Biochemist: How does an antibody grip a site where a helix rich in carboxylates, which are costly to take out of water, lies beside alanines and phenylalanines? The target is a DUF2087 domain-containing protein from Arthrobacter terrae.

Target sequence: MLTGIPRNAADRDEVLAHLVIRLFGTEDVLSEPEVNRLLSTVTADVPTLRRALVDFAFLRRDRDGSLYWRTA

Starting antibody Fv: VH: EVQLVQSGGGLVKPGGSLRLSCAASGITISSSATSWVRQAPGKGLEWVSVIYRLGLILYADSVKGRFTISRDNSKNTLYLQMNSLRAEDTAVYYCARNSDNPESYRAFEYWGQGTLVTVSS VL: DIQMTQSPSSLSASVGDRVTITCRASQSINYYLNWYQQKPGKAPKLLIYAASNLQSGVPSRFSGSGSETEFTLTISSLHPDDFATYYCQQAYSVPSITFGQGTKVEIK

Computed backbone of the complex, before any changes:
């Protein structure tokens, strides 16, 4: 269970990359509830982790925020 | 001060192998992310691979399955094992270490002097 | 895959000239854009990080601006030491870190 996102940028990238590879398929296109369900398996603070994955470009979401997918 | 000293390049035939080394002083390799970046003659820069502090490794698609990044923390040295070399792998290879500054998002602050790898019949 | 396109590919300028180099991204990269200087036979040197922040030890005549898809590097008054090739680098997406093709600044 993740207790926090590292403050060091390289460590943060390492943790976020590991999580995105572990939890999401390269061809997955997911709703926000589906993303939240996956993230809830590794954190109690799903909104913070979901925002970090988007902010640091490990997930992308559409303009309406309805769909999510892995970047590259 | 901070130095990344590279070695291990040379001329090799297609299908051959080489191992590049990057020895650091004044900074610890394993305390952050360290990458290989290459530059074909007369061309631009291309990221090759990264190893992170806890050991996550990522590769560019062009080298995946052929190149292996590694490090030896006791020698403060980064390595790139290059197998199944092709003519298009001909380049100057740089080791590059990420900045420790959290505001320098994924910037390469420290660079080795470069090592030429030539893959030719 | 994020493609970075620099313009111009090369330019000739005189000492004292104002020089502007443009870097365009194929998709939004927010402000995650770095600039490097490279002289022949040497490794790249970090100049600007996060679009507009001057790296320590870099002269104040260098500045960066832009966001999303369009970025500029400006040298306010060119010095002899500034004749080099300049590269932008998107730092938005890992592992797809990519560089622009470079802009060569030559003496007129």
């Amino acid at each position: 269970m993740l207790t926090g996102i590292p403050r060091n940028a390289a460590d943060r990238d390492e943790v976020l990359a590991h999580l995105v590879i572990r939890l999401f398929g390269t061809e997955d296109v997911l709703s926000e509830p589906e993303v939240n369900r996956l993230l809830s398996t590794v954190t109690a603070d799903v909104p913070t982790l979901r925002r970090a994955l988007v902010d640091f470009a490990f997930l992308r979401r559409d303009r309406d925020g309805s769909l999510y997918w892995r970047t590259a | 001060e901070v130095q990344l000293v590279q070695s291990g390049g040379g001329l090799v035939k297609p299908g051959g192998s080489l191992r590049l080394s990057c020895a650091a002083s004044g900074i610890t390799i394993s305390s952050s992310a360290t990458s290989w970046v290459r530059q074909a003659p007369g061309k631009g820069l291309e990221w090759v691979s990264v190893i992170y502090r806890l050991g996550l490794i990522l590769y560019a698609d062009s080298v995946k399955g052929r190149f292996t990044i590694s490090r030896d923390n006791s020698k403060n040295t980064l390595y790139l094992q290059m197998n199944s070399l092709r003519a298009e792998d001909t380049a100057v290879y740089y080791c590059a270490r990420n900045s420790d500054n959290p505001e320098s998002y994924r910037a390469f602050e420290y660079w080795g002097q470069g090592t030429l790898v030539t893959v030719s019949s | 895959d994020i493609q970075m396109t620099q313009s111009p590919s090369s330019l000739s300028a005189s000492v004292g000239d104002r020089v502007t180099i443009t870097c365009r991204a194929s998709q939004s990269i927010n402000y995650y854009l770095n600039w490097y200087q490279q002289k022949p036979g040497k490794a790249p040197k970090l100049l600007i990080y996060a679009a507009s922040n001057l790296q320590s030890g870099v002269p104040s005549r260098f500045s960066g601006s832009g966001s999303e898809t369009e970025f500029t590097l400006t040298i306010s008054s060119l010095h002899p030491d500034d004749f080099a090739t300049y590269y932008c680098q998107q730092a938005y997406s890992v592992p797809s870190i990519t560089f622009g093709q470079g802009t060569k600044v030559e003496i007129k």

Structural biologist: All structures and binding effects here are computed, not measured. Numbering runs sequentially along each chain. HC and LC mark the antibody's heavy and light chains, and unprefixed residues are the target's. Each variant is compared with the template, the best design so far.

Biochemist: Take HC R106→W/LC S96→T. The arginine forms a salt bridge with D13 and a hydrogen bond to the F56 backbone, while the serine grazes A72. How does this variant fare?

Structural biologist: Far worse, by prediction. No reliable pose emerges. Tryptophan cannot replace the salt bridge, a plausible cause, though the two substitutions are not separated.

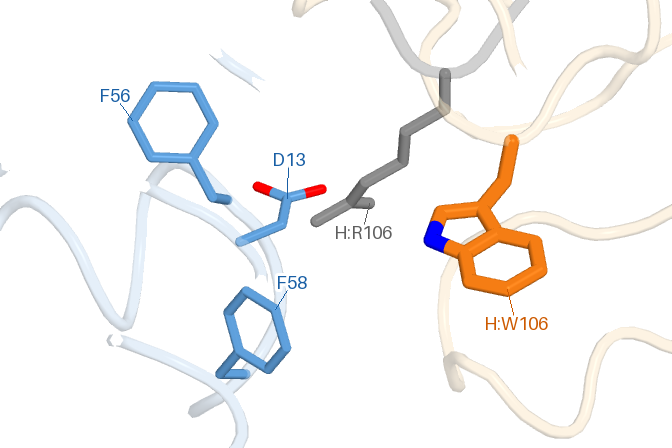
HC R106→W is shown with target D13, F56 and F58, the old side chain in gray, the new in orange and the target residues in blue. Each close-up shows one of several predicted models, with close polar atoms joined by dashes; a bond that most other predictions lack is treated as absent in the text.

Biochemist: LC V94 just brushes D13. Is LC V94→G expected to increase affinity?

Structural biologist: No change is expected, so the template stays. Glycine lightly contacts A57 and F58, and LC P95 settles against F58, perhaps offsetting the lost side chain.

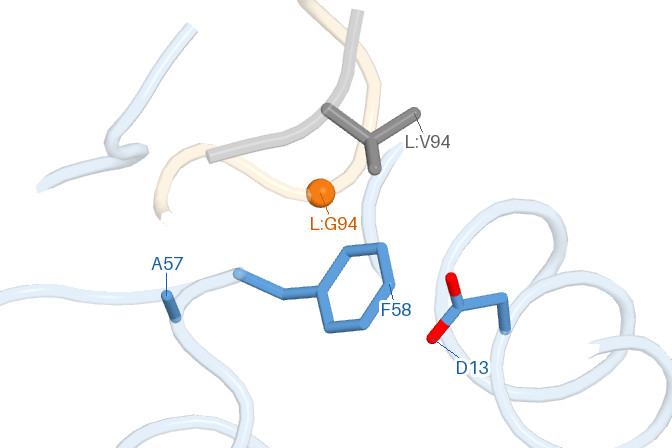
LC V94→G is shown with target D13, A57 and F58.

Biochemist: LC Y32 makes glancing contact with D55 and F56. Is LC Y32→D worth synthesizing for tighter binding?

Structural biologist: Likely so: it is predicted to bind better and becomes the template. The aspartate has no persistent target contact, so the contacts leave the gain unexplained.

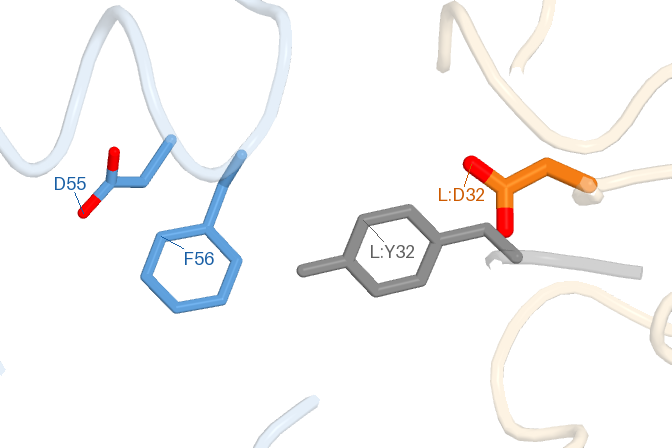
LC Y32→D is shown with target D55 and F56.

Biochemist: LC D32→Y/LC I97→T replaces two residues that lack stable target contacts. Does it tend to improve or spoil binding?

Structural biologist: It improves predicted binding and is carried forward. The restored tyrosine grazes D55 and F56, the threonine stays off the target, and HC L58 now rests against I21. Only LC I97→T distinguishes this template from the start, so it accounts for the net gain, possibly by adjusting the shape of its loop.

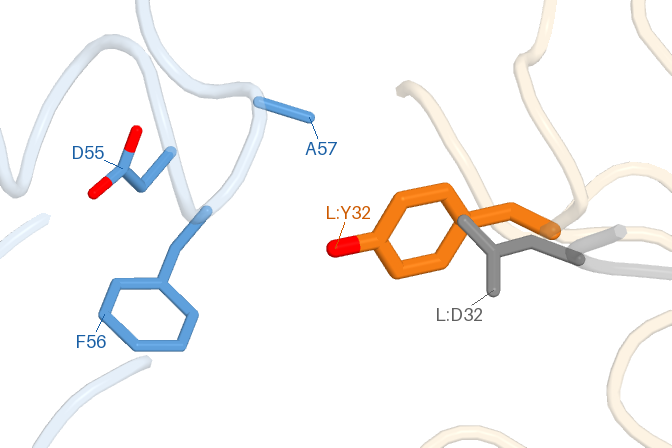
LC D32→Y is shown with target D55, F56 and A57.

Biochemist: HC R106→G removes the side chain that holds D13 and the F56 backbone. Does the antibody attach better afterward?

Structural biologist: No, it is predicted to attach far less well, with no dependable pose. This substitution stands alone, so the arginine itself matters, probably because its guanidinium ties two parts of the target to one loop.

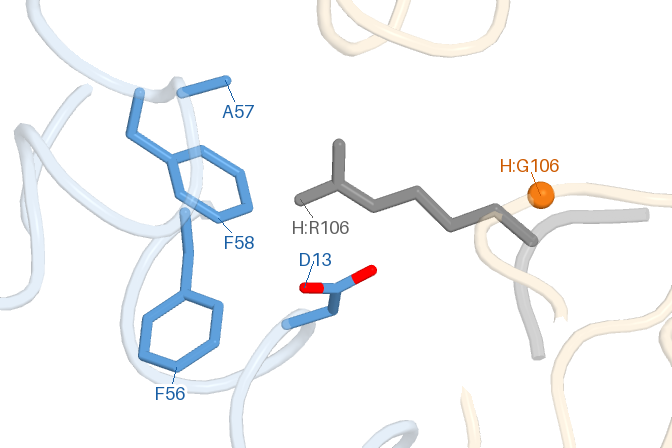
HC R106→G is laid onto the template's pose with target D13, F56, A57 and F58.

Biochemist: In HC Y52→R/LC S28→Y, the original tyrosine lies against E14 and the serine brushes R60. How does that compare with the template?

Structural biologist: It is computed to fare far worse. HC R52 contacts E14 and A17 and forms a salt bridge with E14, but HC L56 loses H18, and LC Y28 finds no lasting partner. Either substitution could be responsible; an added ion pair does not guarantee a gain.

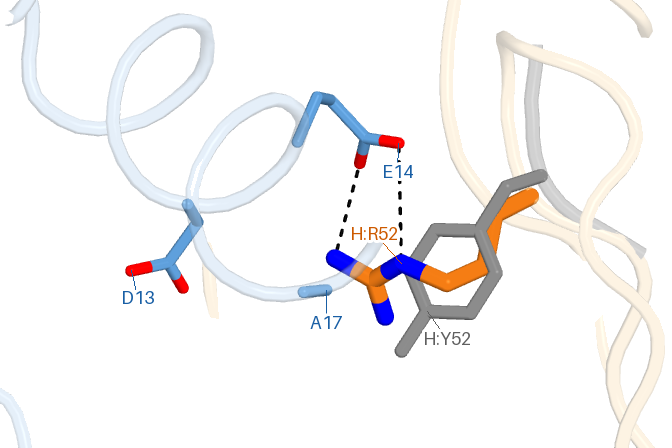
HC Y52→R is shown with target D13, E14 and A17, the template laid onto the variant's pose.

Biochemist: HC S32 grazes A10, and LC Y92 lies against A57, R60 and T71. Should HC S32→N/LC Y92→I increase affinity?

Structural biologist: Yes, an increase is expected, and both enter the template. The asparagine still only grazes A10, while the isoleucine keeps A57 and T71 but leaves R60. LC S28 gains a backbone hydrogen bond with R60 and LC Y32 meets A57, although HC L56 loses A17. The smaller side chain may let the neighboring light-chain loop approach, but neither substitution is tested alone.

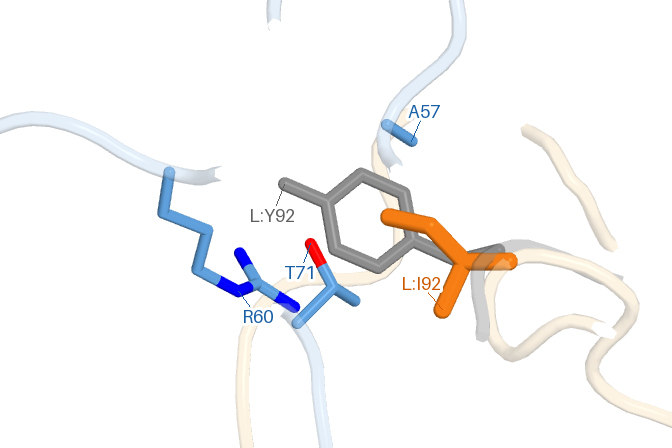
LC Y92→I is shown with target A57, R60 and T71.

Biochemist: HC Y105 now rests on A9 and D13, and LC I92 on A57 and T71. Is HC Y105→D/LC I92→Q worth making?

Structural biologist: No, predicted binding is far worse. The aspartate keeps A9 and pairs with R12, but sits near D13, while HC R106 comes close to R12. The glutamine keeps only A57. Packing against H18 and I21 disappears, as does the LC S28 bond with R60. Repulsion between like charges plausibly contributes.

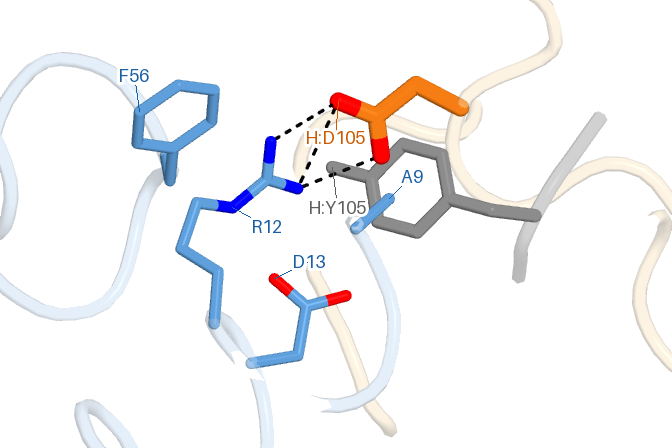
HC Y105→D is shown with target A9, R12, D13 and F56.

Biochemist: HC L54 lies against E14 and binds it through a backbone hydrogen bond, and HC L58 contacts I21. Does HC L54→R/HC L58→R improve or spoil binding?

Structural biologist: It is predicted to spoil it badly, leaving no trustworthy pose. Arginine might seem suited to an acidic helix, but I21 offers only hydrocarbon. Lost nonpolar packing at either position could explain the result.

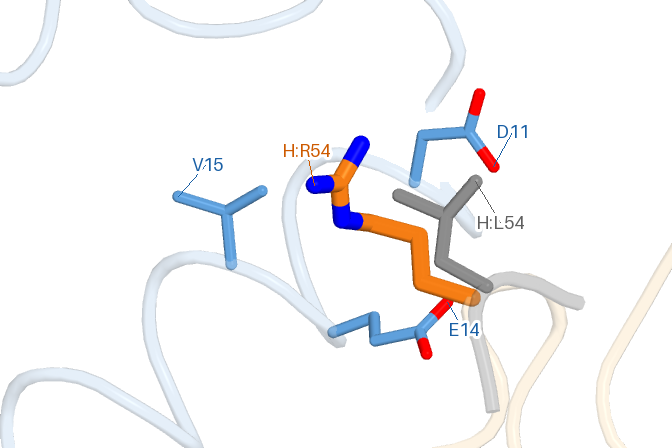
HC L54→R is laid onto the template's pose with target D11, E14 and V15.

Biochemist: HC L56 has a backbone hydrogen bond to E14 and nestles against E14 and H18; HC Y105 covers A9 and D13. Is attachment better after HC L56→I/HC Y105→K?

Structural biologist: No, modelled attachment is far weaker, and the pose is too uncertain to read. Branching near the backbone may disturb the loop around E14, or lysine may be a poor substitute for the aromatic ring.

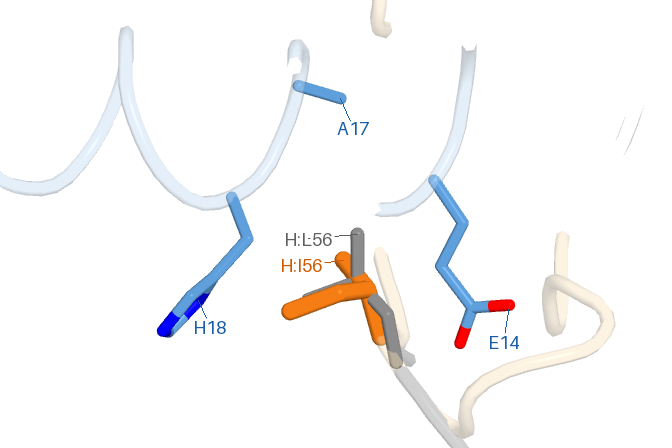
HC L56→I is laid onto the template's pose with target E14, A17 and H18.

Biochemist: HC R53 makes a salt bridge with D11 and a backbone hydrogen bond to E14, while LC S93 skims T71 and A72. How does HC R53→Y/LC S93→M fare?

Structural biologist: Far worse in the prediction. Tyrosine keeps the backbone bond and touches D11 without pairing with its charge, and methionine has no stable contact. HC Y105 gains a hydrogen bond to R12, and LC V94 reaches A17 and I21, but HC L56, HC L58 and LC I92 lose H18, I21 and A57, respectively. The missing salt bridge is a likely contributor, though not isolated.

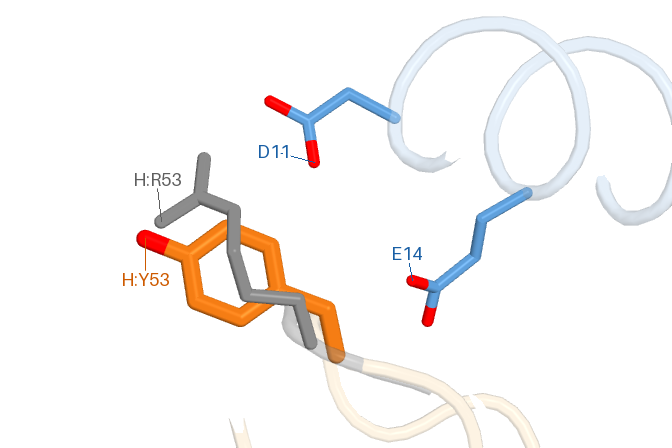
HC R53→Y is shown with target D11 and E14.

Biochemist: HC L54→K/HC R106→K replaces the leucine on E14 and the arginine linking D13 to F56. Is higher affinity expected?

Structural biologist: No, a large decrease is expected. HC K54 preserves the E14 contacts, and HC K106 lies against A9 and D13, keeping the salt bridge but not the F56 bond. The pose shifts: HC Y52 gains A10 and D13 and HC L56 gains A17, while the HC R53 bond to E14 and the packing against H18 and I21 vanish. Charge alone may be insufficient at HC 106.

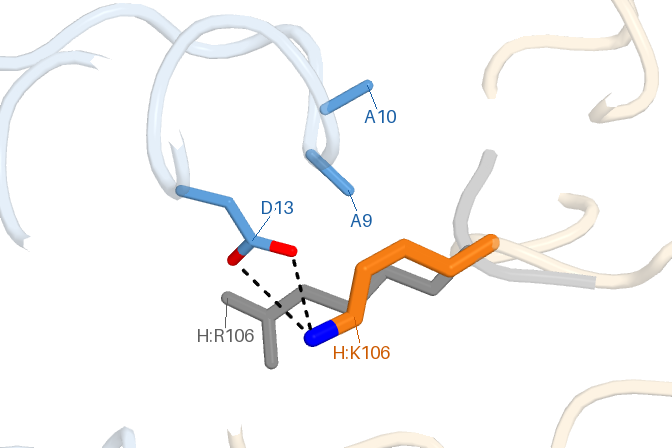
HC R106→K is shown with target A9, A10 and D13, the template laid onto the variant's pose.

Biochemist: LC I92 sits against A57 and T71, and LC S93 skims T71 and A72. Does LC I92→Q/LC S93→D merit synthesis?

Structural biologist: No, it is predicted to bind worse. Glutamine retains A57 and aspartate takes up T71, but LC Y32 loses A57. This patch may prefer a nonpolar partner, though the added negative charge could also be at fault.

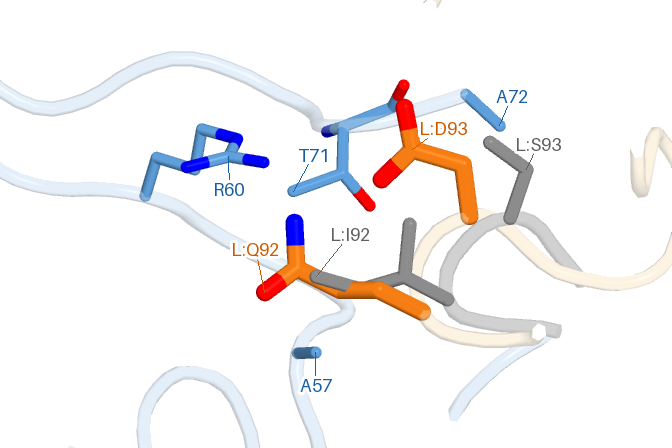
LC I92→Q/LC S93→D is shown with target A57, R60, T71 and A72.

Biochemist: HC N32 brushes A10, and HC R106 holds D13 and F56. Does HC N32→K/HC R106→K tend to help or harm binding?

Structural biologist: It harms predicted binding greatly. HC K32 has no lasting contact, and HC K106 keeps the D13 salt bridge without the F56 bond. The pose moves, HC Y105 gains contact with A10 and a hydrogen bond to D13, and LC Y32 leaves A57. Both variants with HC K106 carry a second substitution, but together they suggest that lysine cannot span both partners as the broad guanidinium does.

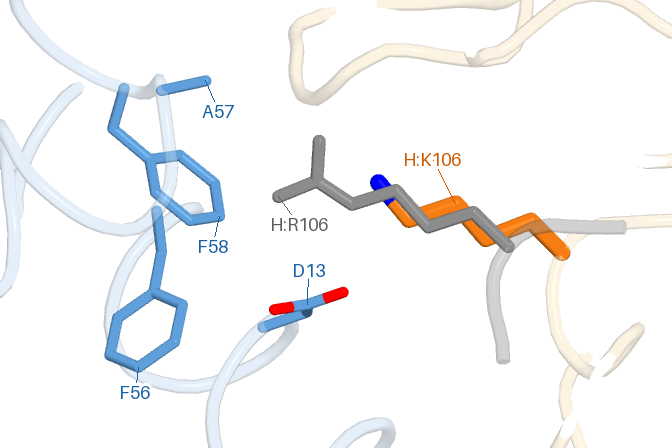
HC R106→K is shown with target D13, F56, A57 and F58.

Biochemist: HC E103 has no persistent target contact. Does the antibody attach better after HC E103→K?

Structural biologist: No, it is modelled to attach about as before, and the template stays. Lysine finds no partner either, so the reversed charge is probably too far from the acidic helix to matter.

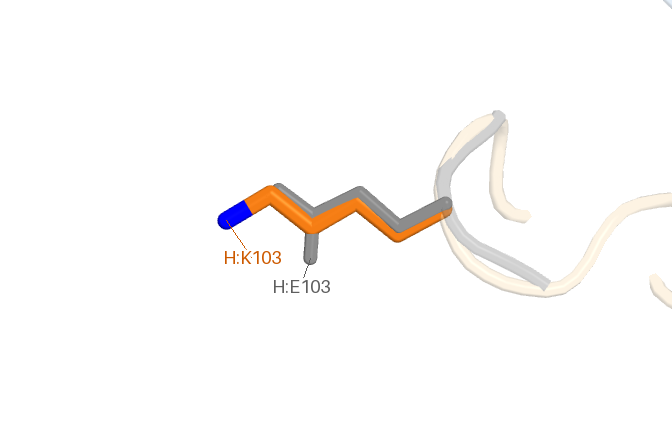
HC E103→K is shown with no target residue close enough to draw.

Biochemist: HC Y52→K/HC R106→L changes the ring against E14 and the link to D13 and F56. How does it fare?

Structural biologist: Far worse by computation, with no credible pose. Leucine's side chain can make neither of the arginine's polar bonds, which fits the other losses at HC 106, although HC K52 may contribute too.

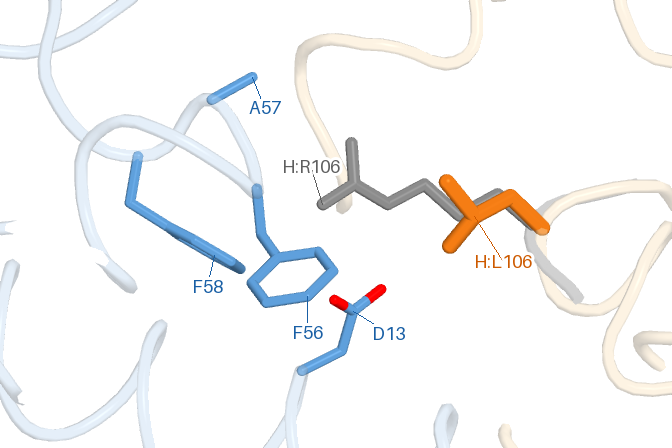
HC R106→L is laid onto the template's pose with target D13, F56, A57 and F58.

Biochemist: In this template LC Y32 contacts A57 and LC V94 contacts F58. Is LC Y32→W/LC V94→I expected to raise affinity?

Structural biologist: No change is expected, and neither is kept. Isoleucine maintains the F58 contact, while tryptophan loses A57. That contact may be worth little, or the two effects may cancel.

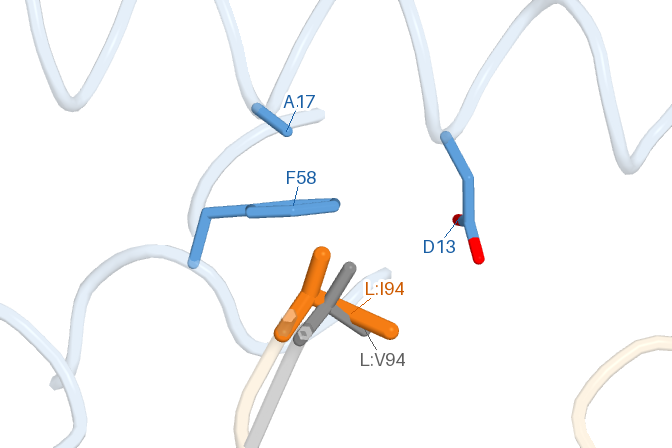
LC V94→I is shown with target D13, A17 and F58.

Biochemist: Which design is best overall?

Structural biologist: The one carrying HC S32→N/LC Y92→I/LC I97→T, which is predicted to bind far better than the start, with a confidently modelled interface.

Its sequence: VH: EVQLVQSGGGLVKPGGSLRLSCAASGITISSNATSWVRQAPGKGLEWVSVIYRLGLILYADSVKGRFTISRDNSKNTLYLQMNSLRAEDTAVYYCARNSDNPESYRAFEYWGQGTLVTVSS VL: DIQMTQSPSSLSASVGDRVTITCRASQSINYYLNWYQQKPGKAPKLLIYAASNLQSGVPSRFSGSGSETEFTLTISSLHPDDFATYYCQQAISVPSTTFGQGTKVEIK

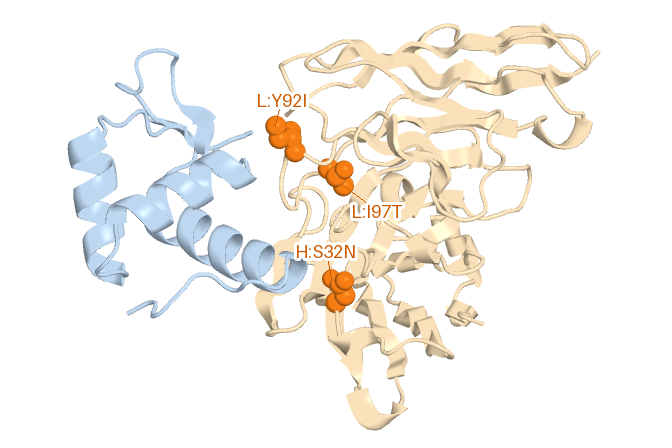
The whole final complex is shown with the target in pale blue, the antibody in pale orange and the side chains that differ from the start as orange spheres.

Biochemist: What does this target want from a binder?

Structural biologist: The predictions favor precisely placed partners for the acidic helix. The best supported is arginine at HC 106, joining D13 to the F56 backbone. HC R53 pairs with D11, and the backbone from HC R53 through HC L56 hydrogen-bonds to E14. Around these, the favored design has tyrosines at HC 52 and HC 105, and leucines at HC 54, HC 56 and HC 58 against E14, H18 and I21, though the evidence for them comes from paired substitutions.

On the light chain, the predictions favor compact nonpolar LC I92 against A57 and T71, with LC Q27 and LC S28 hydrogen-bonding to R60, and threonine at LC 97, which seems to act indirectly. LC 32, LC 94 and HC 103 appear tolerant. They argue against replacing HC R106, even with lysine, and against trading the heavy chain's packing residues for charged ones merely because the target helix is acidic.